# A nanobody interface with a DUF4286 family protein

The starting design was a 117-residue nanobody (VHH) that lay across several strands and a neighbouring helix of its target, a DUF4286 family protein from Sphingobacteriaceae. All structures and outcomes described here were predicted by computer, and none was measured in an experiment.

Target sequence: MLLYNVTVIVNEAIEDAWLAWIKNEHIPEVMSAGAFVSQRLLKVLNSPNEGVTYCLQYIADSQNAINHYSLTFEQEHLAQHYQNFGQGVALFNTLMEFIDHQ

Starting nanobody: QVQLVESGGGLVQPGGSLRLSCAASRSISSSYYVGWYRQAPGKERESVASHFSGGFIYYADSVKGRFTISRDNAKNTVYLQMNSLKPEDTAVYYCTTIEASTGRQSWGQGTQVTVSS

Folding the sequences together gives this model.
Amino acid sequence: MLLYNVTVIVNEAIEDAWLAWIKNEHIPEVMSAGAFVSQRLLKVLNSPNEGVTYCLQYIADSQNAINHYSLTFEQEHLAQHYQNFGQGVALFNTLMEFIDHQ
Amino acid sequence: QVQLVESGGGLVQPGGSLRLSCAASRSISSSYYVGWYRQAPGKERESVASHFSGGFIYYADSVKGRFTISRDNAKNTVYLQMNSLKPEDTAVYYCTTIEASTGRQSWGQGTQVTVSS
Repeated sequence: MLLYNVTVIVNEAIEDAWLAWIKNEHIPEVMSAGAFVSQRLLKVLNSPNEGVTYCLQYIADSQNAINHYSLTFEQEHLAQHYQNFGQGVALFNTLMEFIDHQ
Repeated sequence: QVQLVESGGGLVQPGGSLRLSCAASRSISSSYYVGWYRQAPGKERESVASHFSGGFIYYADSVKGRFTISRDNAKNTVYLQMNSLKPEDTAVYYCTTIEASTGRQSWGQGTQVTVSS
């Protein structure tokens, strides 16, 4: 199983609006792409970054699912993120494999 | 931690052009994100342009079509080409990057851009 983790650094001034949008619009749209089987939204505690750091975690069953997402939806979803909140966010993604999980 | 130094700011007339440079102290090829922000007096810092390692580029609506971000990973340098400058573009411009391995965001000291007739 693979973890597609998106780290977002959010300006405090837009945090509440960003959270509302992320929960109600963005996450549902990403999940509707059909590449991911589960999702988690996490707040990073004690981050050294200015602003507030969150992780959007999406779990996929295969590299093929990730590849399809990256080729088909990823640019559109990044564009929507920045069009709505680009003045107050910075993001990066990390692809990880579960080595051990219960 | 990457150290970032901006240059290329200055005074320019409306309609003019400037090219900002941001020199990184070490390789920026490991960064997923490089960007330009600006802060005018009495305003919050705002994103101007962002460039991901995968080639996705974002521009703020206020600069779209006039500004171009680019990166030269071999030279460890980020650029912002600013054309058709307006008085509203007057601000301190900062470059930033996020290191993929640490998630740590680094900022430059900023360079002043003043657009005035």

Residues are numbered sequentially along each chain, not by an antibody numbering scheme.

In the binder's CDR1, Tyr32 rested against target Phe92 and Asn93, and Tyr33 against target Ala90. CDR2 faced the helix: Phe52 met target Tyr82 and the strand residue Leu91, Phe56 covered Leu78, Ala79 and Tyr82, and Tyr58 touched Tyr82 and Gly86. In CDR3, Ile98 lay on target Ile9, Ala90 and Phe92, while Gly103 and Gln105 hydrogen-bonded through their backbones to the target loop residue Asn49. The framework also took part, including a salt bridge from binder Arg45 to target Glu50.

Each variant was made from, and compared with, the best design up to that point, called the incumbent.

## The aromatic residues of CDR2 and CDR1

The paired CDR2 replacements F56H and Y58K decreased predicted affinity. The rings of Phe56 and Tyr58 had flanked target Tyr82, and the variant could not be placed reliably on the target. A smaller, polar histidine and a charged lysine probably made poorer partners for this largely nonpolar surface, though their effects could not be separated.

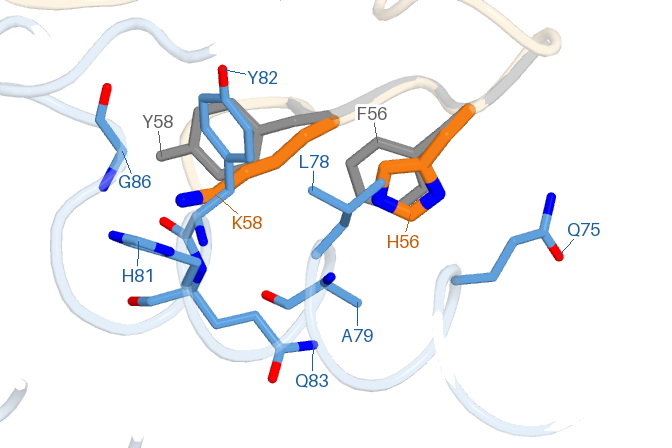
F56H and Y58K are laid onto the earlier pose near target Leu78, Ala79 and Tyr82, with old side chains gray, new ones orange and target residues blue. In every panel, a dashed line is a polar contact in that particular model; the discussion ignores those that don't recur across predictions.

F56V, on its own, also underperformed in silico. No trustworthy pose emerged to show new contacts. Valine is hydrophobic but short, and it probably could not span target Leu78, Ala79 and Tyr82 as the phenyl ring had.

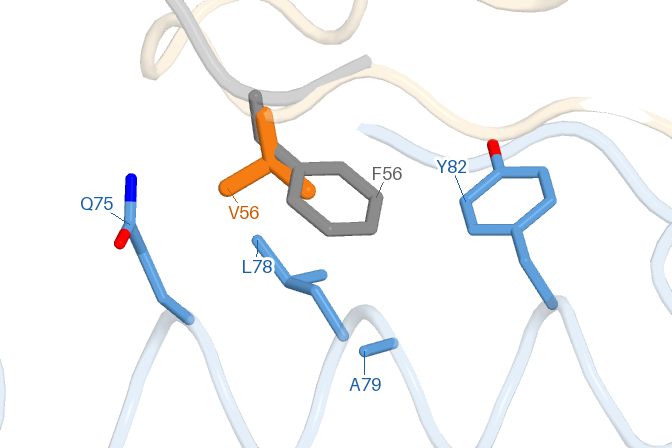
F56V is overlaid on the earlier pose beside target Gln75, Leu78, Ala79 and Tyr82.

For Y32W in CDR1 combined with Y58S in CDR2, the predicted effect was negative. The binding mode became uncertain. Tryptophan added bulk beside target Phe92 and Asn93, while serine removed the ring that had met Tyr82 and Gly86, and either change could have been responsible.

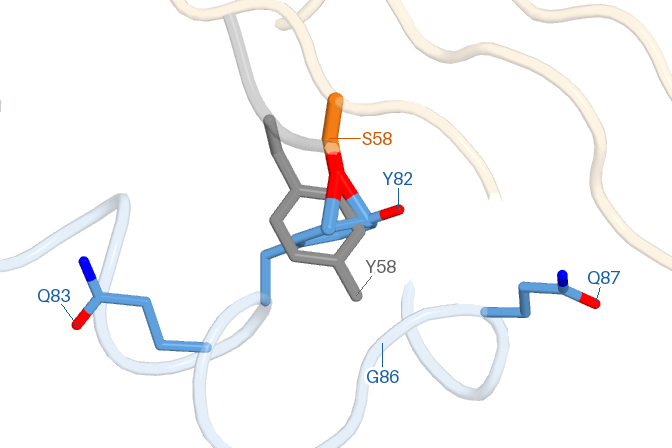
Y58S is shown with target Tyr82, Gln83, Gly86 and Gln87.

Predicted affinity fell with F56Y. Tyrosine retained the ring that had covered target Leu78, Ala79 and Tyr82, yet the variant had no dependable pose. The added hydroxyl may have been awkward to accommodate in this arrangement, but the contacts did not settle the cause.

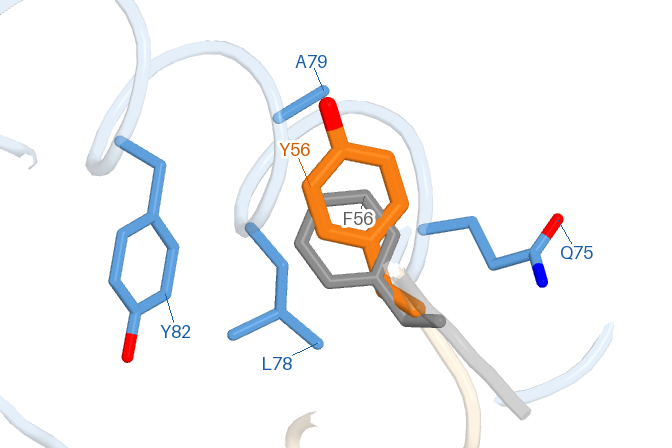
F56Y is superimposed on the earlier pose next to target Gln75, Leu78, Ala79 and Tyr82.

Y32I underperformed the incumbent in silico, and its placement was likewise unresolved. Binder Tyr32 had lain against target Phe92 and Asn93, a pairing suited to a flat ring with a polar tip. Branched, wholly nonpolar isoleucine may have matched it less well.

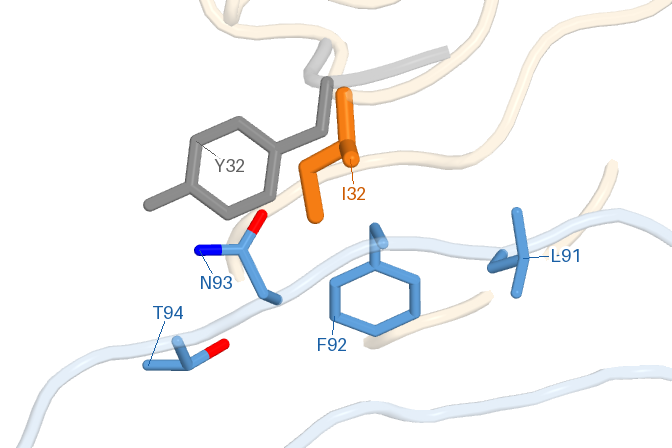
Y32I is laid onto the earlier pose by target Leu91, Phe92, Asn93 and Thr94.

At the next CDR1 position, Y33P increased predicted affinity. Tyr33 had touched only target Ala90, whereas Pro33 settled against Phe92, Asn93 and Thr94 as the pose shifted. Binder Phe52 and Ser53 both reached target Asn93, with Ser53 hydrogen-bonding to it. In exchange, the Arg45 salt bridge was lost, as were the contacts of binder Phe56 with target Ala79 and binder Tyr58 with target Gly86.

Removing the large ring plausibly let CDR1 and CDR2 sit more closely along the target strand. Y33P was carried forward, with Phe56 now facing target Gln75 and Leu78, and Ile98 facing target Thr7 and Phe92.

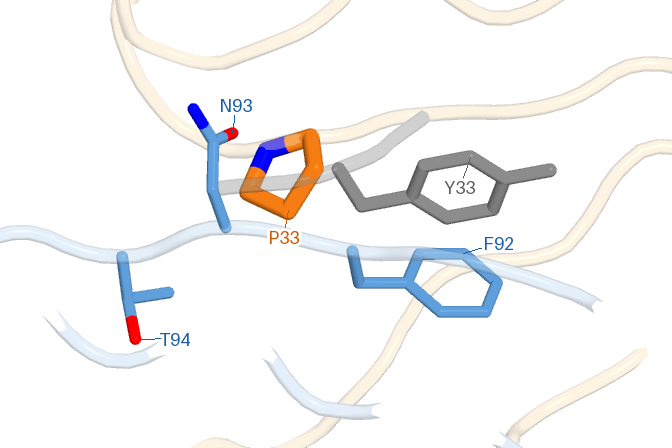
Y33P is shown with target Phe92, Asn93 and Thr94, the old binder laid onto the new pose.

## Position 56 and the target helix

Combining F56L in CDR2 with G103A in CDR3 left predicted affinity essentially unchanged. Leu56 touched target Glu74 and Gln75, giving up the contact with Leu78. Ala103 preserved the backbone hydrogen bond to target Asn49, so a methyl group evidently fitted there. The incumbent was retained.

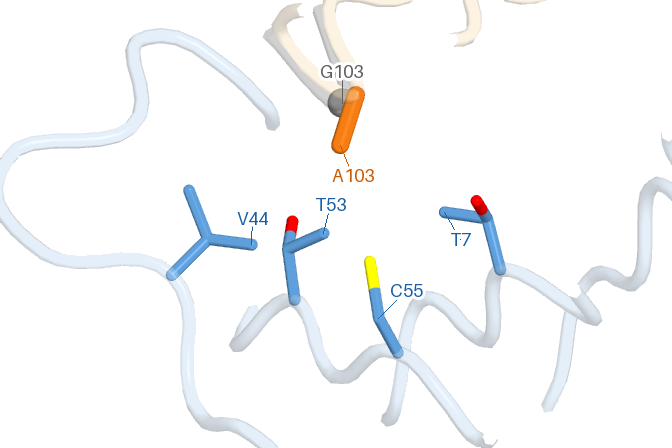
G103A is shown with target Thr7, Val44, Thr53 and Cys55.

F56E had a strongly negative predicted effect. No reliable pose remained. A carboxylate in place of the ring would have faced nonpolar target Leu78 and come near Glu74, so both the cost of shedding water and charge repulsion may have contributed.

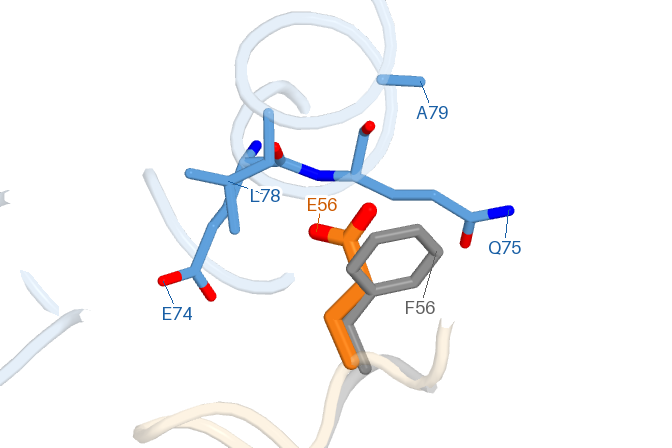
F56E is overlaid on the earlier pose near target Glu74, Gln75, Leu78 and Ala79.

F56L by itself decreased predicted affinity. Leucine again traded target Leu78 for Glu74. Elsewhere, binder Pro33 lost touch with target Asn93 and Thr94, and the backbone of binder Ser47 lost a hydrogen bond to target Gln87. Since the earlier pair had been neutral, G103A appeared to offset the cost of leucine, although its contacts did not show how and it was never tried alone.

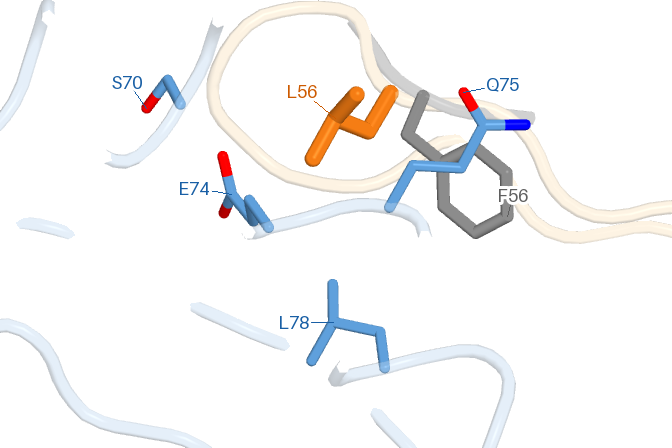
F56L is shown against target Ser70, Glu74, Gln75 and Leu78.

## CDR3 and CDR2 at the target's strands and loops

The CDR3 replacement R104P underperformed in silico. Proline touched target Pro48 just as arginine had, but the pose shifted. New hydrogen bonds linked binder Ser50 to target Tyr82 and the backbone of binder Ser101 to target Thr7, and binder Thr102 settled against target Val44. Meanwhile, binder Pro33 left target Asn93 and Thr94, and the bond from binder Ser47 to target Gln87 broke. The same losses had accompanied F56L, suggesting that they mattered more than the new contacts.

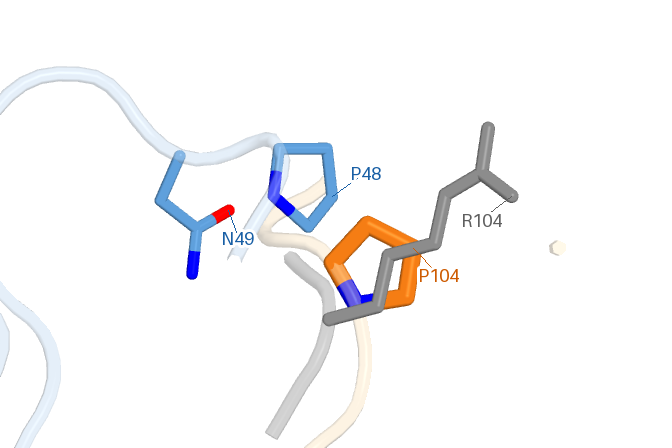
R104P is shown beside target Pro48 and Asn49.

Predicted affinity dropped sharply with I98Q and T102Y together in CDR3. Ile98 had rested on target Thr7 and Phe92, while Thr102 had only grazed Val44, and the variant gave no credible pose. Putting a polar amide against Phe92 was a plausible cause, but crowding by the new tyrosine could not be excluded.

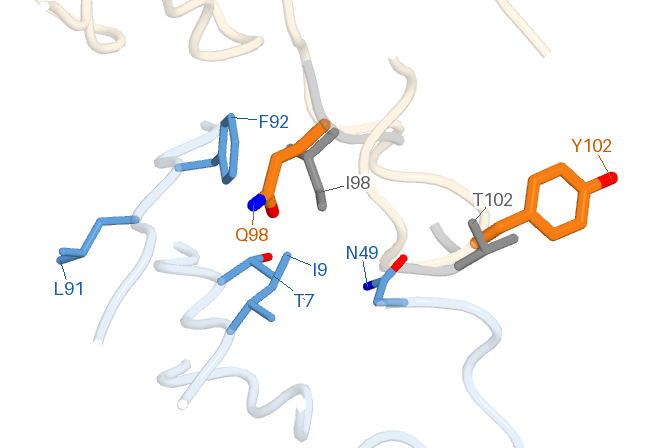
I98Q and T102Y are laid onto the earlier pose near target Thr7, Ile9, Asn49 and Phe92.

In CDR2, F52Y caused a large decrease in predicted affinity. Phe52 had sat between helix and strand, among target Leu78, Tyr82, Leu91 and Asn93, and with tyrosine the complex could not be modelled convincingly. Such an enclosed site probably offered neither room nor a suitable partner for a hydroxyl.

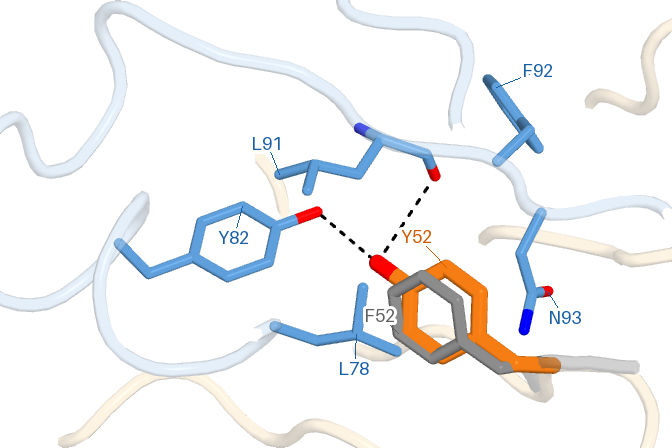
F52Y is shown among target Leu78, Tyr82, Leu91, Phe92 and Asn93.

The neighbouring replacement S53P underperformed by a wide margin in silico. Ser53 had hydrogen-bonded to target Asn93 through both its backbone and its side chain. Proline has neither a backbone NH nor a hydroxyl, and it restricts the loop's shape, which may explain why no well-defined pose was found.

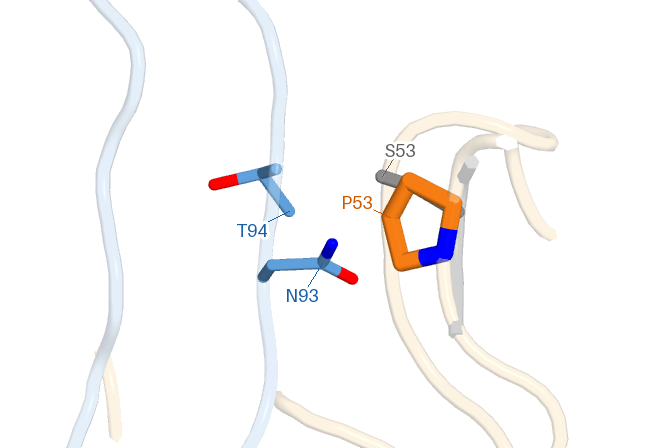
S53P is superimposed on the earlier pose next to target Asn93 and Thr94.

For I98F in CDR3, the predicted effect was strongly negative. The binder's position on the target became doubtful. Phenylalanine preserved hydrophobicity, so the likely problem was shape: the space by target Thr7 and Phe92 seemed to suit a compact branched side chain better than a long, rigid ring.

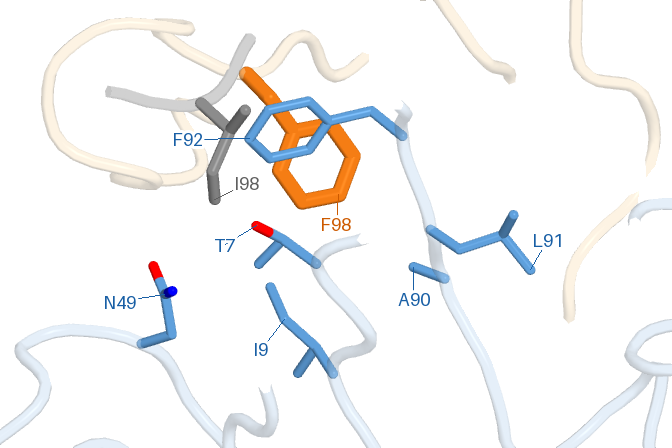
I98F is shown with target Thr7, Ile9, Ala90 and Phe92.

Pairing F52L with Y58K in CDR2 greatly decreased predicted affinity. Both original rings had contacted target Tyr82, and without them no secure pose was obtained. Leucine may have underfilled the site by target Leu78 and Leu91, and lysine may have covered Tyr82 poorly, but neither replacement was isolated.

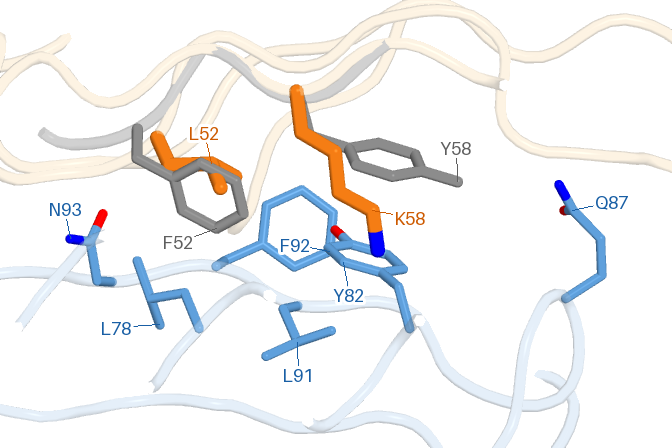
F52L and Y58K are overlaid on the earlier pose around target Leu78, Tyr82, Leu91 and Asn93.

## Around target Phe92, Asn93 and Asn49

Q105L, at the end of CDR3, outperformed the incumbent in silico. Like glutamine, leucine touched target Ile9 and Phe92 and kept the backbone hydrogen bond to Asn49, and it now also leaned against Asn49. Binder Thr96 lost its contact with target Phe92. A nonpolar side chain probably suited the Ile9 and Phe92 patch better than an amide, at no cost to a bond made by the main chain. Q105L joined Y33P in the incumbent.

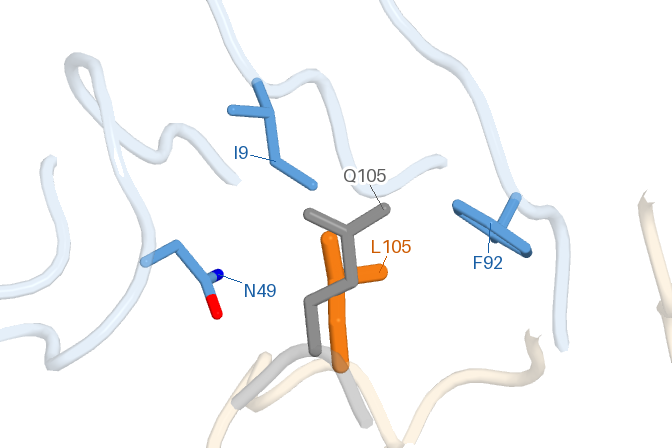
Q105L is shown with target Ile9, Asn49 and Phe92.

P33S in CDR1 together with F56Y in CDR2 increased predicted affinity. Ser33 stayed against target Phe92 and Asn93, gave up Thr94, and hydrogen-bonded to the Asn93 backbone through both its own backbone and its side chain. Binder Ser31 gained a backbone-to-backbone bond with target Leu95, and binder Tyr37 and Phe52 both reached target Phe92. Tyr56 kept the contacts that phenylalanine had made with target Gln75 and Leu78.

Serine stayed small while supplying the NH and hydroxyl that proline lacked, which plausibly let CDR1 pair with the target strand. However, P33S was never tested alone, and F56Y had underperformed only in the starting design, so the credit could not be divided. Both replacements were carried forward.

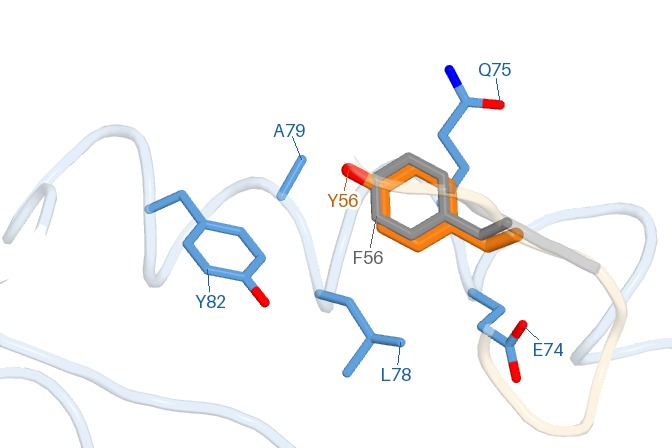
F56Y is shown against target Glu74, Gln75, Leu78, Ala79 and Tyr82.

With S33L in CDR1 and G103I in CDR3, predicted affinity decreased steeply. The binder adopted a different pose. Leu33 lost the hydrogen bonds to target Asn93 and merely brushed Ile14, while Ile103 left target Asn49 for Asn11 and Gln87. Both positions had held small residues close to the target, so added bulk at either could have displaced the binder.

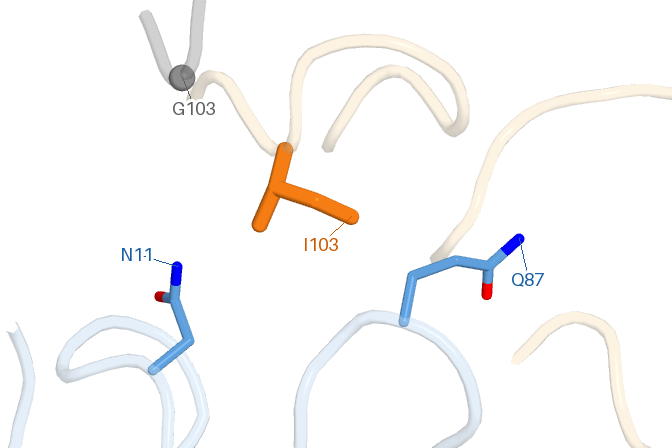
G103I is shown with target Asn11 and Gln87, the old binder laid onto the new pose.

## What this target wants from a binder

The best design overall carried Y33S (reached by way of proline), F56Y and Q105L. It far outperformed the starting design in silico, and its interface was predicted with confidence. In that model, binder Arg45 again formed its salt bridge with target Glu50, and binder Thr96 again touched target Phe92.

Final nanobody: QVQLVESGGGLVQPGGSLRLSCAASRSISSSYSVGWYRQAPGKERESVASHFSGGYIYYADSVKGRFTISRDNAKNTVYLQMNSLKPEDTAVYYCTTIEASTGRLSWGQGTQVTVSS

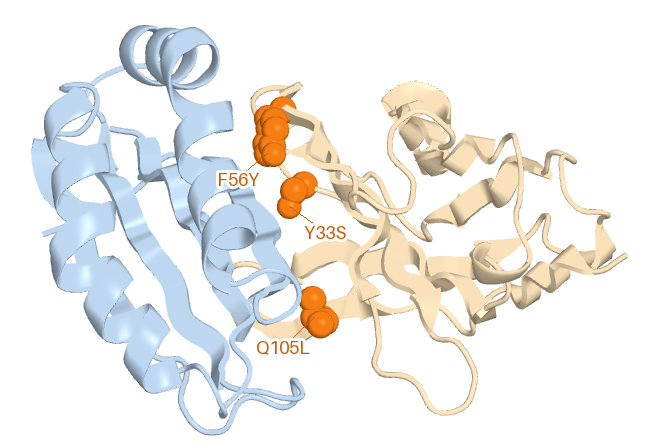
The whole final complex is shown with the target pale blue, the binder pale orange and the side chains that differ from the start as orange spheres.

Along the target strand from Phe92 to Leu95, the predictions favored small binder residues able to hydrogen-bond. Ser33 and Ser53 engaged target Asn93, and the Ser31 backbone paired with target Leu95. Tyrosine at binder position 32 was preferred to isoleucine.

Against the helix, they favored aromatic rings. Binder position 52 did best with phenylalanine, set among target Leu78, Tyr82 and Leu91. Position 56 took phenylalanine or, alongside Ser33, tyrosine. Tyr58 covered target Tyr82, although its importance was tested only in paired replacements.

On target Thr7, Ile9 and Phe92, they favored branched aliphatic side chains, namely Ile98 and Leu105. The backbone bonds from binder positions 103 and 105 to target Asn49 were kept in every improved design, and glycine or alanine fitted at 103.

The predictions argued against a hydroxyl on the ring at binder position 52, proline at 53 or 104, an acidic or aliphatic residue at 56, and an aromatic ring at 98. With less certainty, because the evidence came from paired replacements or a shifted pose, they also disfavored a polar residue at 98 and bulk at 33 or 103.